Side-chain changes in a nanobody against a bacterial DUF4258 domain-containing protein

The target, a bacterial DUF4258 domain-containing protein or one domain of it, has the sequence: MGEFEFSRHAFKRAVERNISEIEIRAAGAHARIIEDYPDDKYSPSCLLLGFTEQRRPLHLQVSCADSALVKIITLYEPDSNKWIDSSRRR

The starting nanobody is: DVQLVESGGGLVQPGGSLRLSCAASGRISSNYAMGWFRQAPGKEREFVVAIGLFGIRRDAVSLEGRFTISRDNAKNTVYLQINSLRPEDTAVYYCASGRSPSLRGLKNADAMDYWGQGTLVTVSS

Structure prediction before any mutation:
Amino acid sequence: MGEFEFSRHAFKRAVERNISEIEIRAAGAHARIIEDYPDDKYSPSCLLLGFTEQRRPLHLQVSCADSALVKIITLYEPDSNKWIDSSRRR
Amino acid sequence: DVQLVESGGGLVQPGGSLRLSCAASGRISSNYAMGWFRQAPGKEREFVVAIGLFGIRRDAVSLEGRFTISRDNAKNTVYLQINSLRPEDTAVYYCASGRSPSLRGLKNADAMDYWGQGTLVTVSS
Repeated sequence: MGEFEFSRHAFKRAVERNISEIEIRAAGAHARIIEDYPDDKYSPSCLLLGFTEQRRPLHLQVSCADSALVKIITLYEPDSNKWIDSSRRR
Repeated sequence: DVQLVESGGGLVQPGGSLRLSCAASGRISSNYAMGWFRQAPGKEREFVVAIGLFGIRRDAVSLEGRFTISRDNAKNTVYLQINSLRPEDTAVYYCASGRSPSLRGLKNADAMDYWGQGTLVTVSS
């Protein structure tokens, strides 16, 4: 997909966390916004929840300023000790 | 220009389900956001759910996941699946579309450029 922008930092984080490009593309294709961070330090951001084809949940933190371009800032698999259904904070 | 036509409204029993459709015509592309708002009698219009760029969705937290949007790009149509209907869901449901709103703007009526005429959903009490 050419619609998501992946920074070098985001790819480094994906490697560190064993998240493949295929998994990222699958999770992003039908992702849902679950939190807003309007006061994020450098720019407003949003937290997306998506699922890989194998139903692995991923959180994608993305820039959500007023751009049509979606830039992935960071990503991780949500910790079930901190999240209910991967979408609501405990 | 873009025209939006809602369908699927009607009378339903509490606990039931309903699927609304919104067909878009005219010059519309996959980078348009599409979504649903509703207005109950005597109340202000409120956001329900939207789908934007890349299929990214936003839904109103107060509706507890009972409202699901899906999109068929081949038909330029979005659907609203409403489950576990309650009498307070009685409203006119409006389809809306906006040219490339931000992800934060998906819930804002002011970000929408085109509106349908609305379809009435009545949940008996």

All structures and binding effects here are computed, not measured. Residues are numbered sequentially along each chain, not by an antibody scheme.

The site spans target strands and adjoining loops. The nanobody's CDR2 lies against the nonpolar target residues Phe4, Ile33, Leu48 and Val70 and hydrogen-bonds to the backbone of Ala31 and Ile33. CDR3 covers the area around target Cys64, and both loops form salt bridges with target Asp36. Each design is made from and compared with the template, the best design so far.

R58I and S100K are made together. Binder Arg58 rests on target Ile33 and pairs with Asp36, while binder Ser100 has no stable contact. Predicted affinity decreases sharply, and no reliable pose emerges. Loss of the salt bridge is a plausible cause, but the two changes cannot be separated.

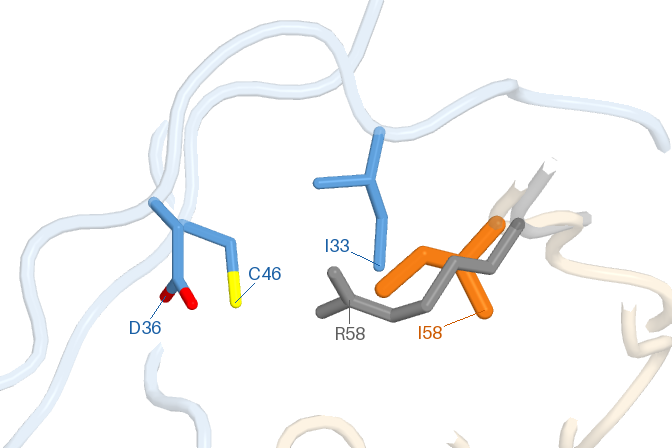
R58I near target Ile33, Asp36 and Cys46, with the old side chain gray, the new one orange and target residues blue. Each close-up shows one of several predicted models, with close polar atoms joined by dashes; only those that persist from model to model count as bonds in the text.

D59Y replaces an aspartate that only grazes target Arg32. The modelled interface deteriorates severely, leaving the binder's placement uncertain. A small acidic group probably suits the neighboring arginine better than a bulky ring does.

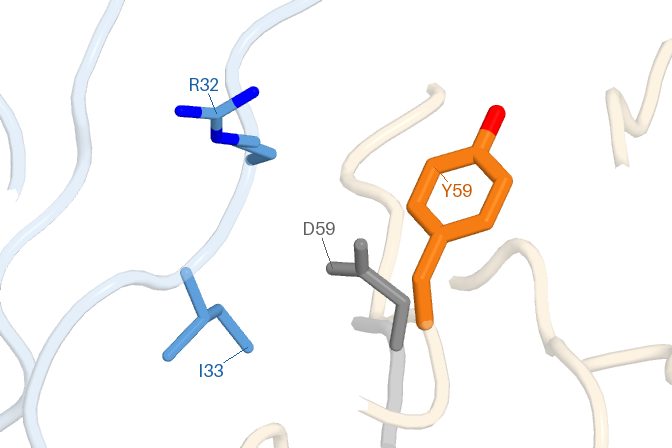
D59Y beside target Arg32 and Ile33.

G55P alters a glycine in faint contact with target Ala29, His30 and Ala31. A large decrease in predicted affinity follows, with no dependable pose. Proline restricts backbone angles and may distort this CDR2 turn.

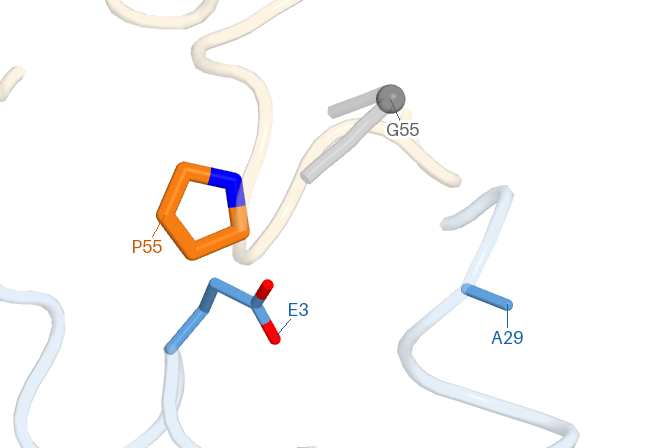
G55P laid onto the template's pose, near target Glu3 and Ala29.

F54L exchanges a phenylalanine that lies against target Glu3, Phe4 and Val70. The modelled interface improves, and this design becomes the template. Leu54 keeps those contacts and adds target Gly2, suggesting that a smaller nonpolar side chain fits better here.

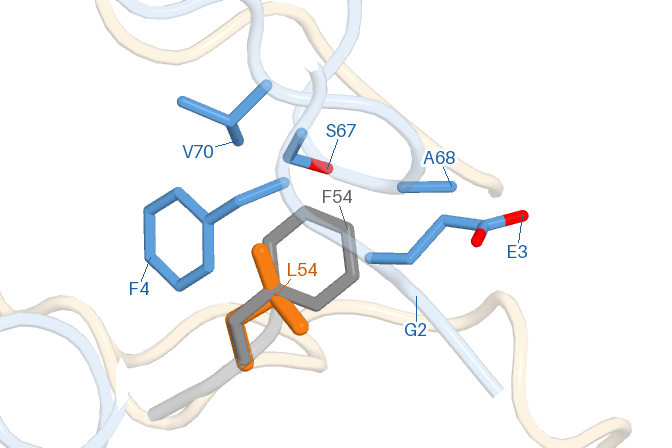
F54L among target Gly2, Glu3, Phe4 and Val70.

L54P replaces that leucine, which touches target Gly2, Glu3, Phe4 and Val70. Predicted affinity decreases steeply. The complex cannot be modelled with confidence, perhaps because proline both shortens the side chain and constrains the loop.

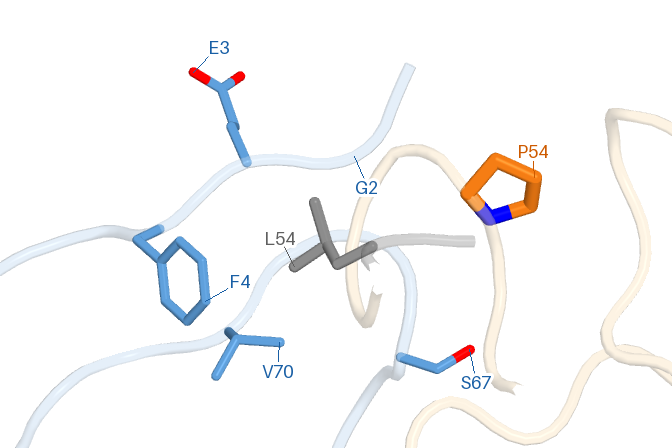
L54P laid onto the template's pose, near target Gly2, Phe4 and Val70.

I56V is paired with S102Y. Binder Ile56 sits against target Phe4, Ile33 and Leu48, and binder Ser102 against target Ala65. The modelled interface deteriorates greatly, with no clear binding mode. Tyrosine may crowd the target loop, although this design does not isolate it.

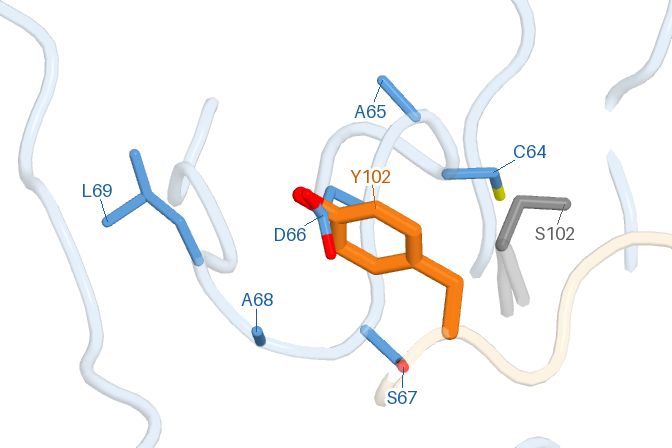
S102Y laid onto the template's pose, beside target residues Cys64 to Leu69.

L106F enlarges a CDR3 leucine that brushes target Ile33. Predicted affinity decreases. Phe106 finds no lasting partner, and binder Leu103 loses its packing against target Cys64, so the ring may disturb the loop's seating.

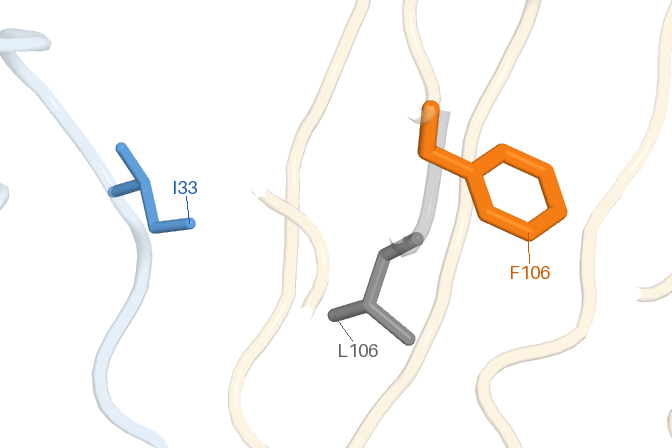
L106F near target Ile33.

I56V is next combined with R104F. Binder Ile56 contacts target Phe4, Ile33 and Leu48, and binder Arg104 contacts target Cys64. Predicted affinity is essentially unchanged, and the template stays. Val56 keeps the same partners, which points to S102Y as the likelier problem in the earlier pair. Phe104 spreads over target Asp36, Pro38, Pro44, Cys46 and Cys64, yet the pair brings no net gain.

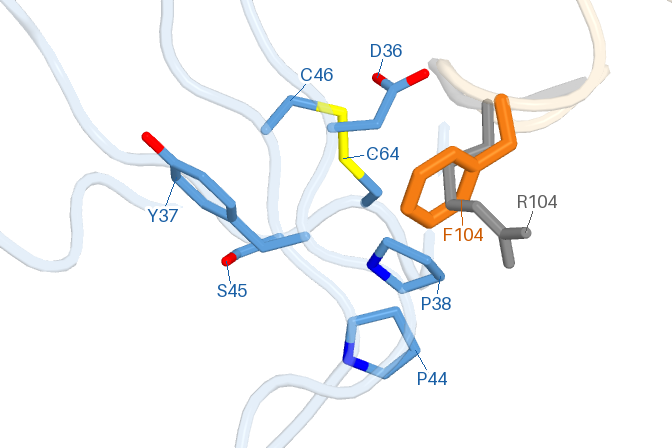
R104F among target Asp36, Pro38, Pro44, Cys46 and Cys64.

L53I and L54W alter adjacent leucines, the first skimming target Ala68 and the second covering target Gly2, Glu3, Phe4 and Val70. The modelled interface deteriorates. Ile53 just reaches target Gly2, and Trp54 retains leucine's partners. The contacts do not explain the loss, though tryptophan's bulk or isoleucine's branching could contribute.

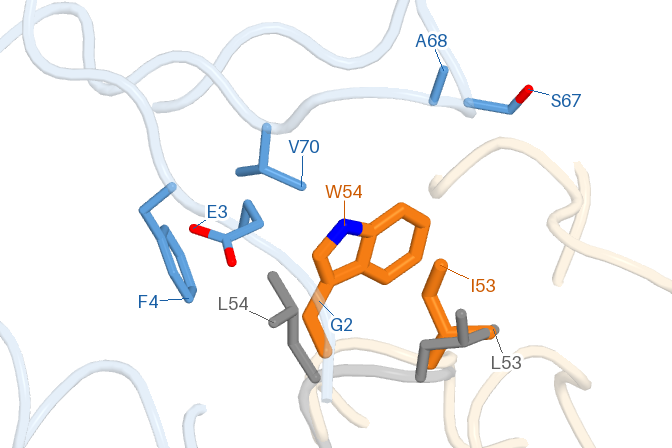
L54W and L53I near target Gly2, Phe4, Ala68 and Val70.

G55N accompanies R57T. Binder Gly55 lightly touches target Ala29, His30 and Ala31, while the backbone of binder Arg57 bonds to that of target Ala31 and Ile33. Predicted affinity increases, and both changes enter the template. The contacts at both positions persist, and binder Leu53 gains packing against target Gly2 and Val70. Removing a positive charge that began close to target Arg32 may help, as may threonine's preference for an extended backbone, but neither change can be credited alone.

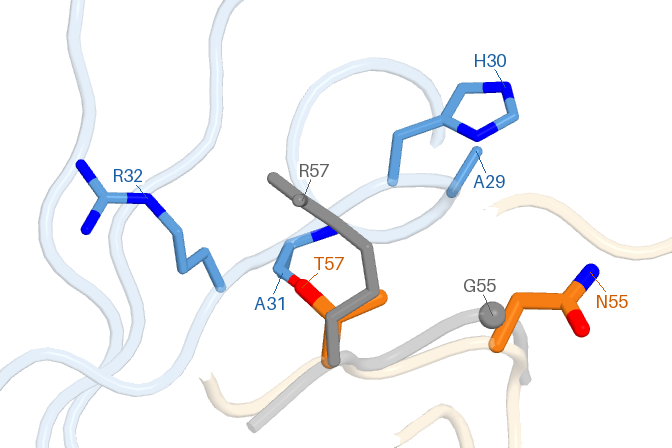
R57T and G55N beside target Ala29, His30, Ala31 and Arg32.

R104L replaces an arginine that now lies against target Pro44 and Cys64. The modelled interface improves, and the change is carried forward. Leu104 packs against target Cys64 and forms a backbone hydrogen bond with it, while binder Ser102 gains contact with target Ala65. A compact nonpolar side chain may let CDR3 settle closer to this target loop.

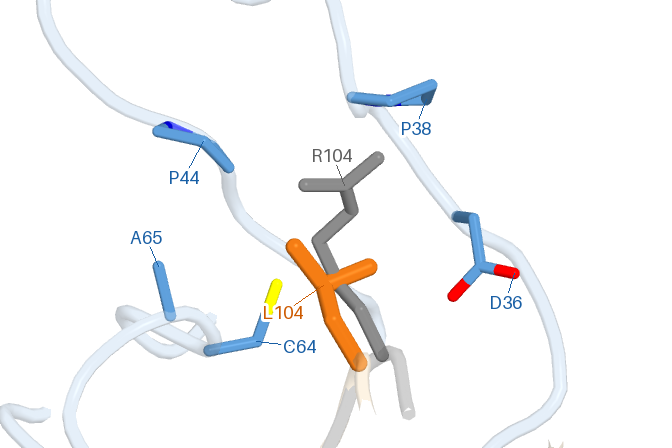
R104L near target Pro38, Pro44, Cys64 and Ala65.

L54N substitutes an amide for the leucine on target Gly2, Glu3, Phe4 and Val70. Predicted affinity decreases greatly, and no trustworthy pose remains. Asparagine is close to leucine in size, so its polarity is the likely difficulty on this greasy patch.

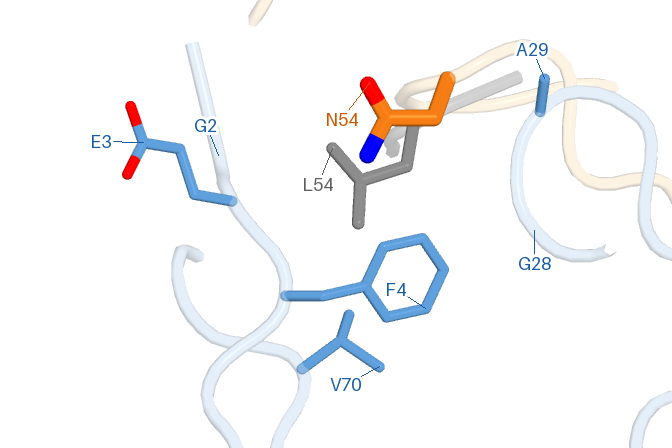
L54N laid onto the template's pose, near target Gly2, Phe4 and Val70.

L54Q and K107Y replace the same leucine and a lysine that forms a salt bridge with target Asp36. Here the modelled interface deteriorates sharply, and the binder has no settled position. Lost nonpolar packing, lost charge pairing or both could be responsible.

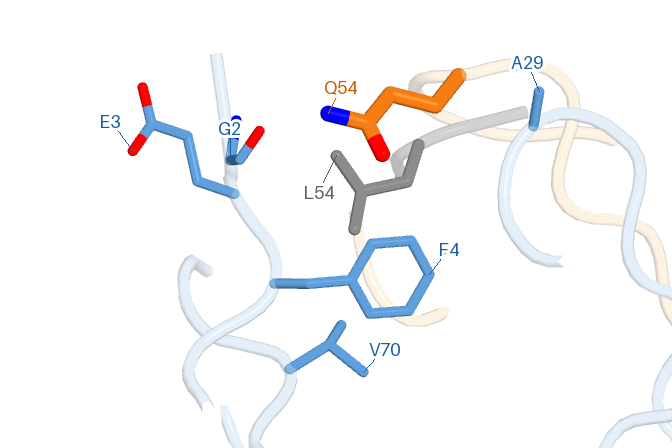
L54Q laid onto the template's pose, near target Glu3, Phe4 and Val70.

P101R and M112Y alter a proline that grazes target Ser67 and a methionine without a steady partner. Predicted affinity holds about level, and neither change is kept. Arg101 forms a salt bridge and a backbone hydrogen bond with target Asp66 and packs along Asp66, Ser67 and Ala68, while Tyr112 on the binder stays unengaged. Binder Ile56, Ser102 and Leu103 lose contact with target Ala31, Ala65 and Val70, respectively, which may cancel the gain.

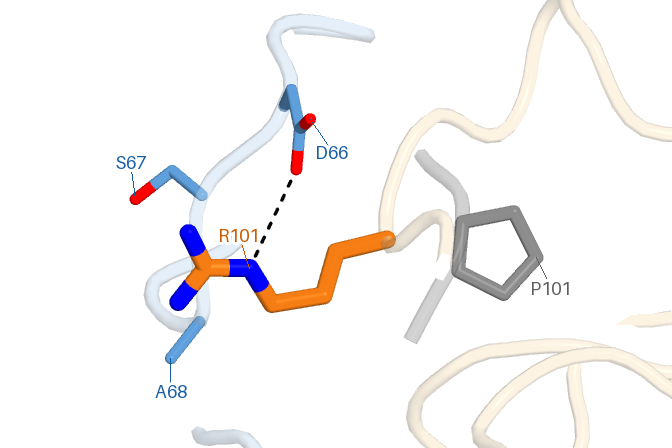
P101R beside target Asp66, Ser67 and Ala68.

A33P and L53G change a CDR1 alanine with no consistent target contact and a CDR2 leucine resting on target Ala68 and Val70. The result is a decrease in predicted affinity. Neither new residue engages the target. Binder Leu104 gains target Cys46, but binder Ile56, Ser102 and Leu103 lose contacts. Removing the leucine's packing may loosen both loops, though the proline could also matter.

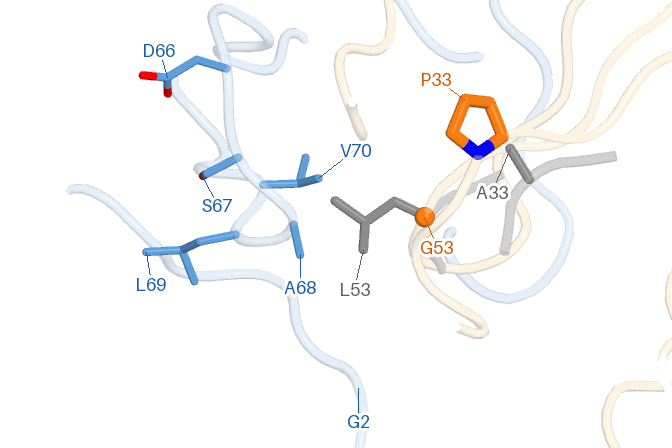
L53G and A33P with target Gly2, Ala68, Leu69 and Val70.

S102T adds a methyl group to a serine lying against target Ala65 and Asp66. The modelled interface neither improves nor deteriorates appreciably, so the template stands. Thr102 also reaches target Ser67, and binder Leu53 picks up target Leu69. The position seems to tolerate a little extra bulk without benefiting from it.

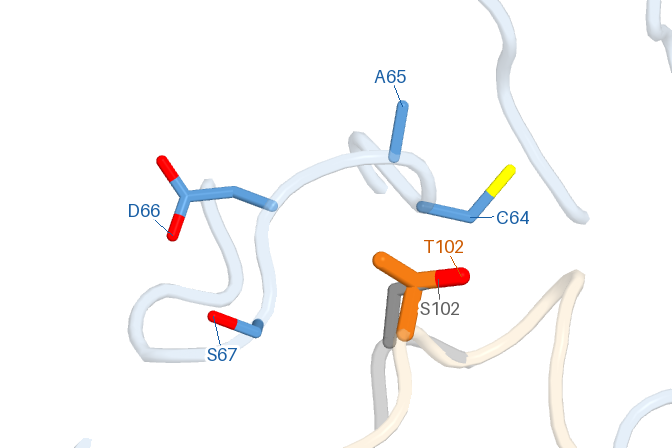
S102T beside target Cys64, Ala65, Asp66 and Ser67.

S100T and G105L replace a serine in slight contact with target Ser67 and a glycine with no regular partner. Predicted affinity decreases, and the template is retained. Neither new side chain holds a contact. Binder Leu104 gains target Asp36, Pro38 and Cys46, but binder Ser102 loses target Ala65 and Asp66, and binder Ile56 loses target Ala31. This pattern suggests an unfavorable shift of CDR3.

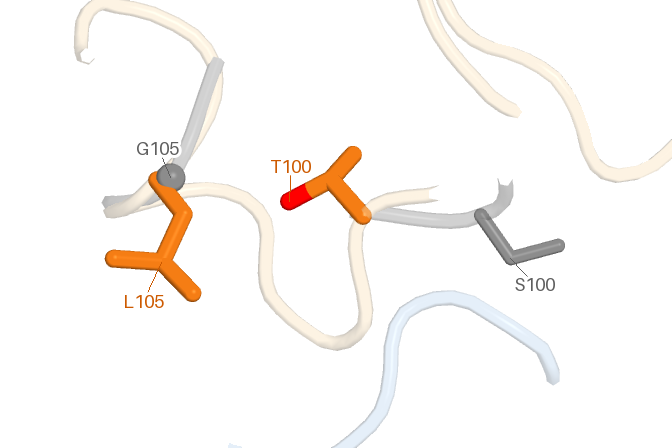
S100T and G105L, with the template laid onto the new pose and no target residue near enough to draw.

The best design overall carries F54L, G55N, R57T and R104L. Its interface is modelled with confidence, and its predicted affinity is far higher than at the start. Its sequence is: DVQLVESGGGLVQPGGSLRLSCAASGRISSNYAMGWFRQAPGKEREFVVAIGLLNITRDAVSLEGRFTISRDNAKNTVYLQINSLRPEDTAVYYCASGRSPSLLGLKNADAMDYWGQGTLVTVSS

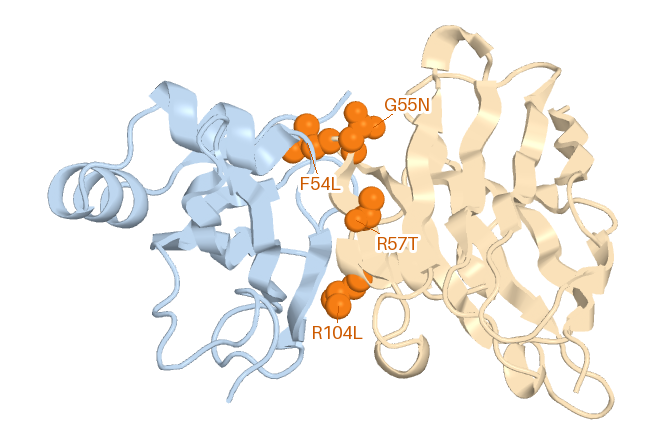
The whole final complex, with the target pale blue, the binder pale orange and side chains that differ from the start as orange spheres.

The predictions favor a binder with medium-sized aliphatic side chains in CDR2: Leu53 on target Ala68 and Val70, Leu54 on target Phe4 and Val70, and Ile56, where valine also appears tolerated, on target Phe4, Ile33 and Leu48. They favor Asn55 and Thr57 as a pair, with the latter's backbone bonded to target Ala31 and Ile33. In CDR3 they favor a small residue at 102 and leucines at 103 and 104, which pack against target Cys64 and bond to its backbone. Complementary charges complete the modelled interface, with binder Arg58 and Lys107 facing target Asp36 and binder Asp59 facing target Arg32.

On the binder, the predictions disfavor proline at 54 or 55, a polar amide at 54, tyrosine at 59 and phenylalanine at 106. Paired changes suggest, less firmly, avoiding tyrosine at 102, glycine at 53 and the loss of either salt bridge to target Asp36. Additional contacts do not by themselves raise predicted affinity, particularly when existing ones are lost elsewhere.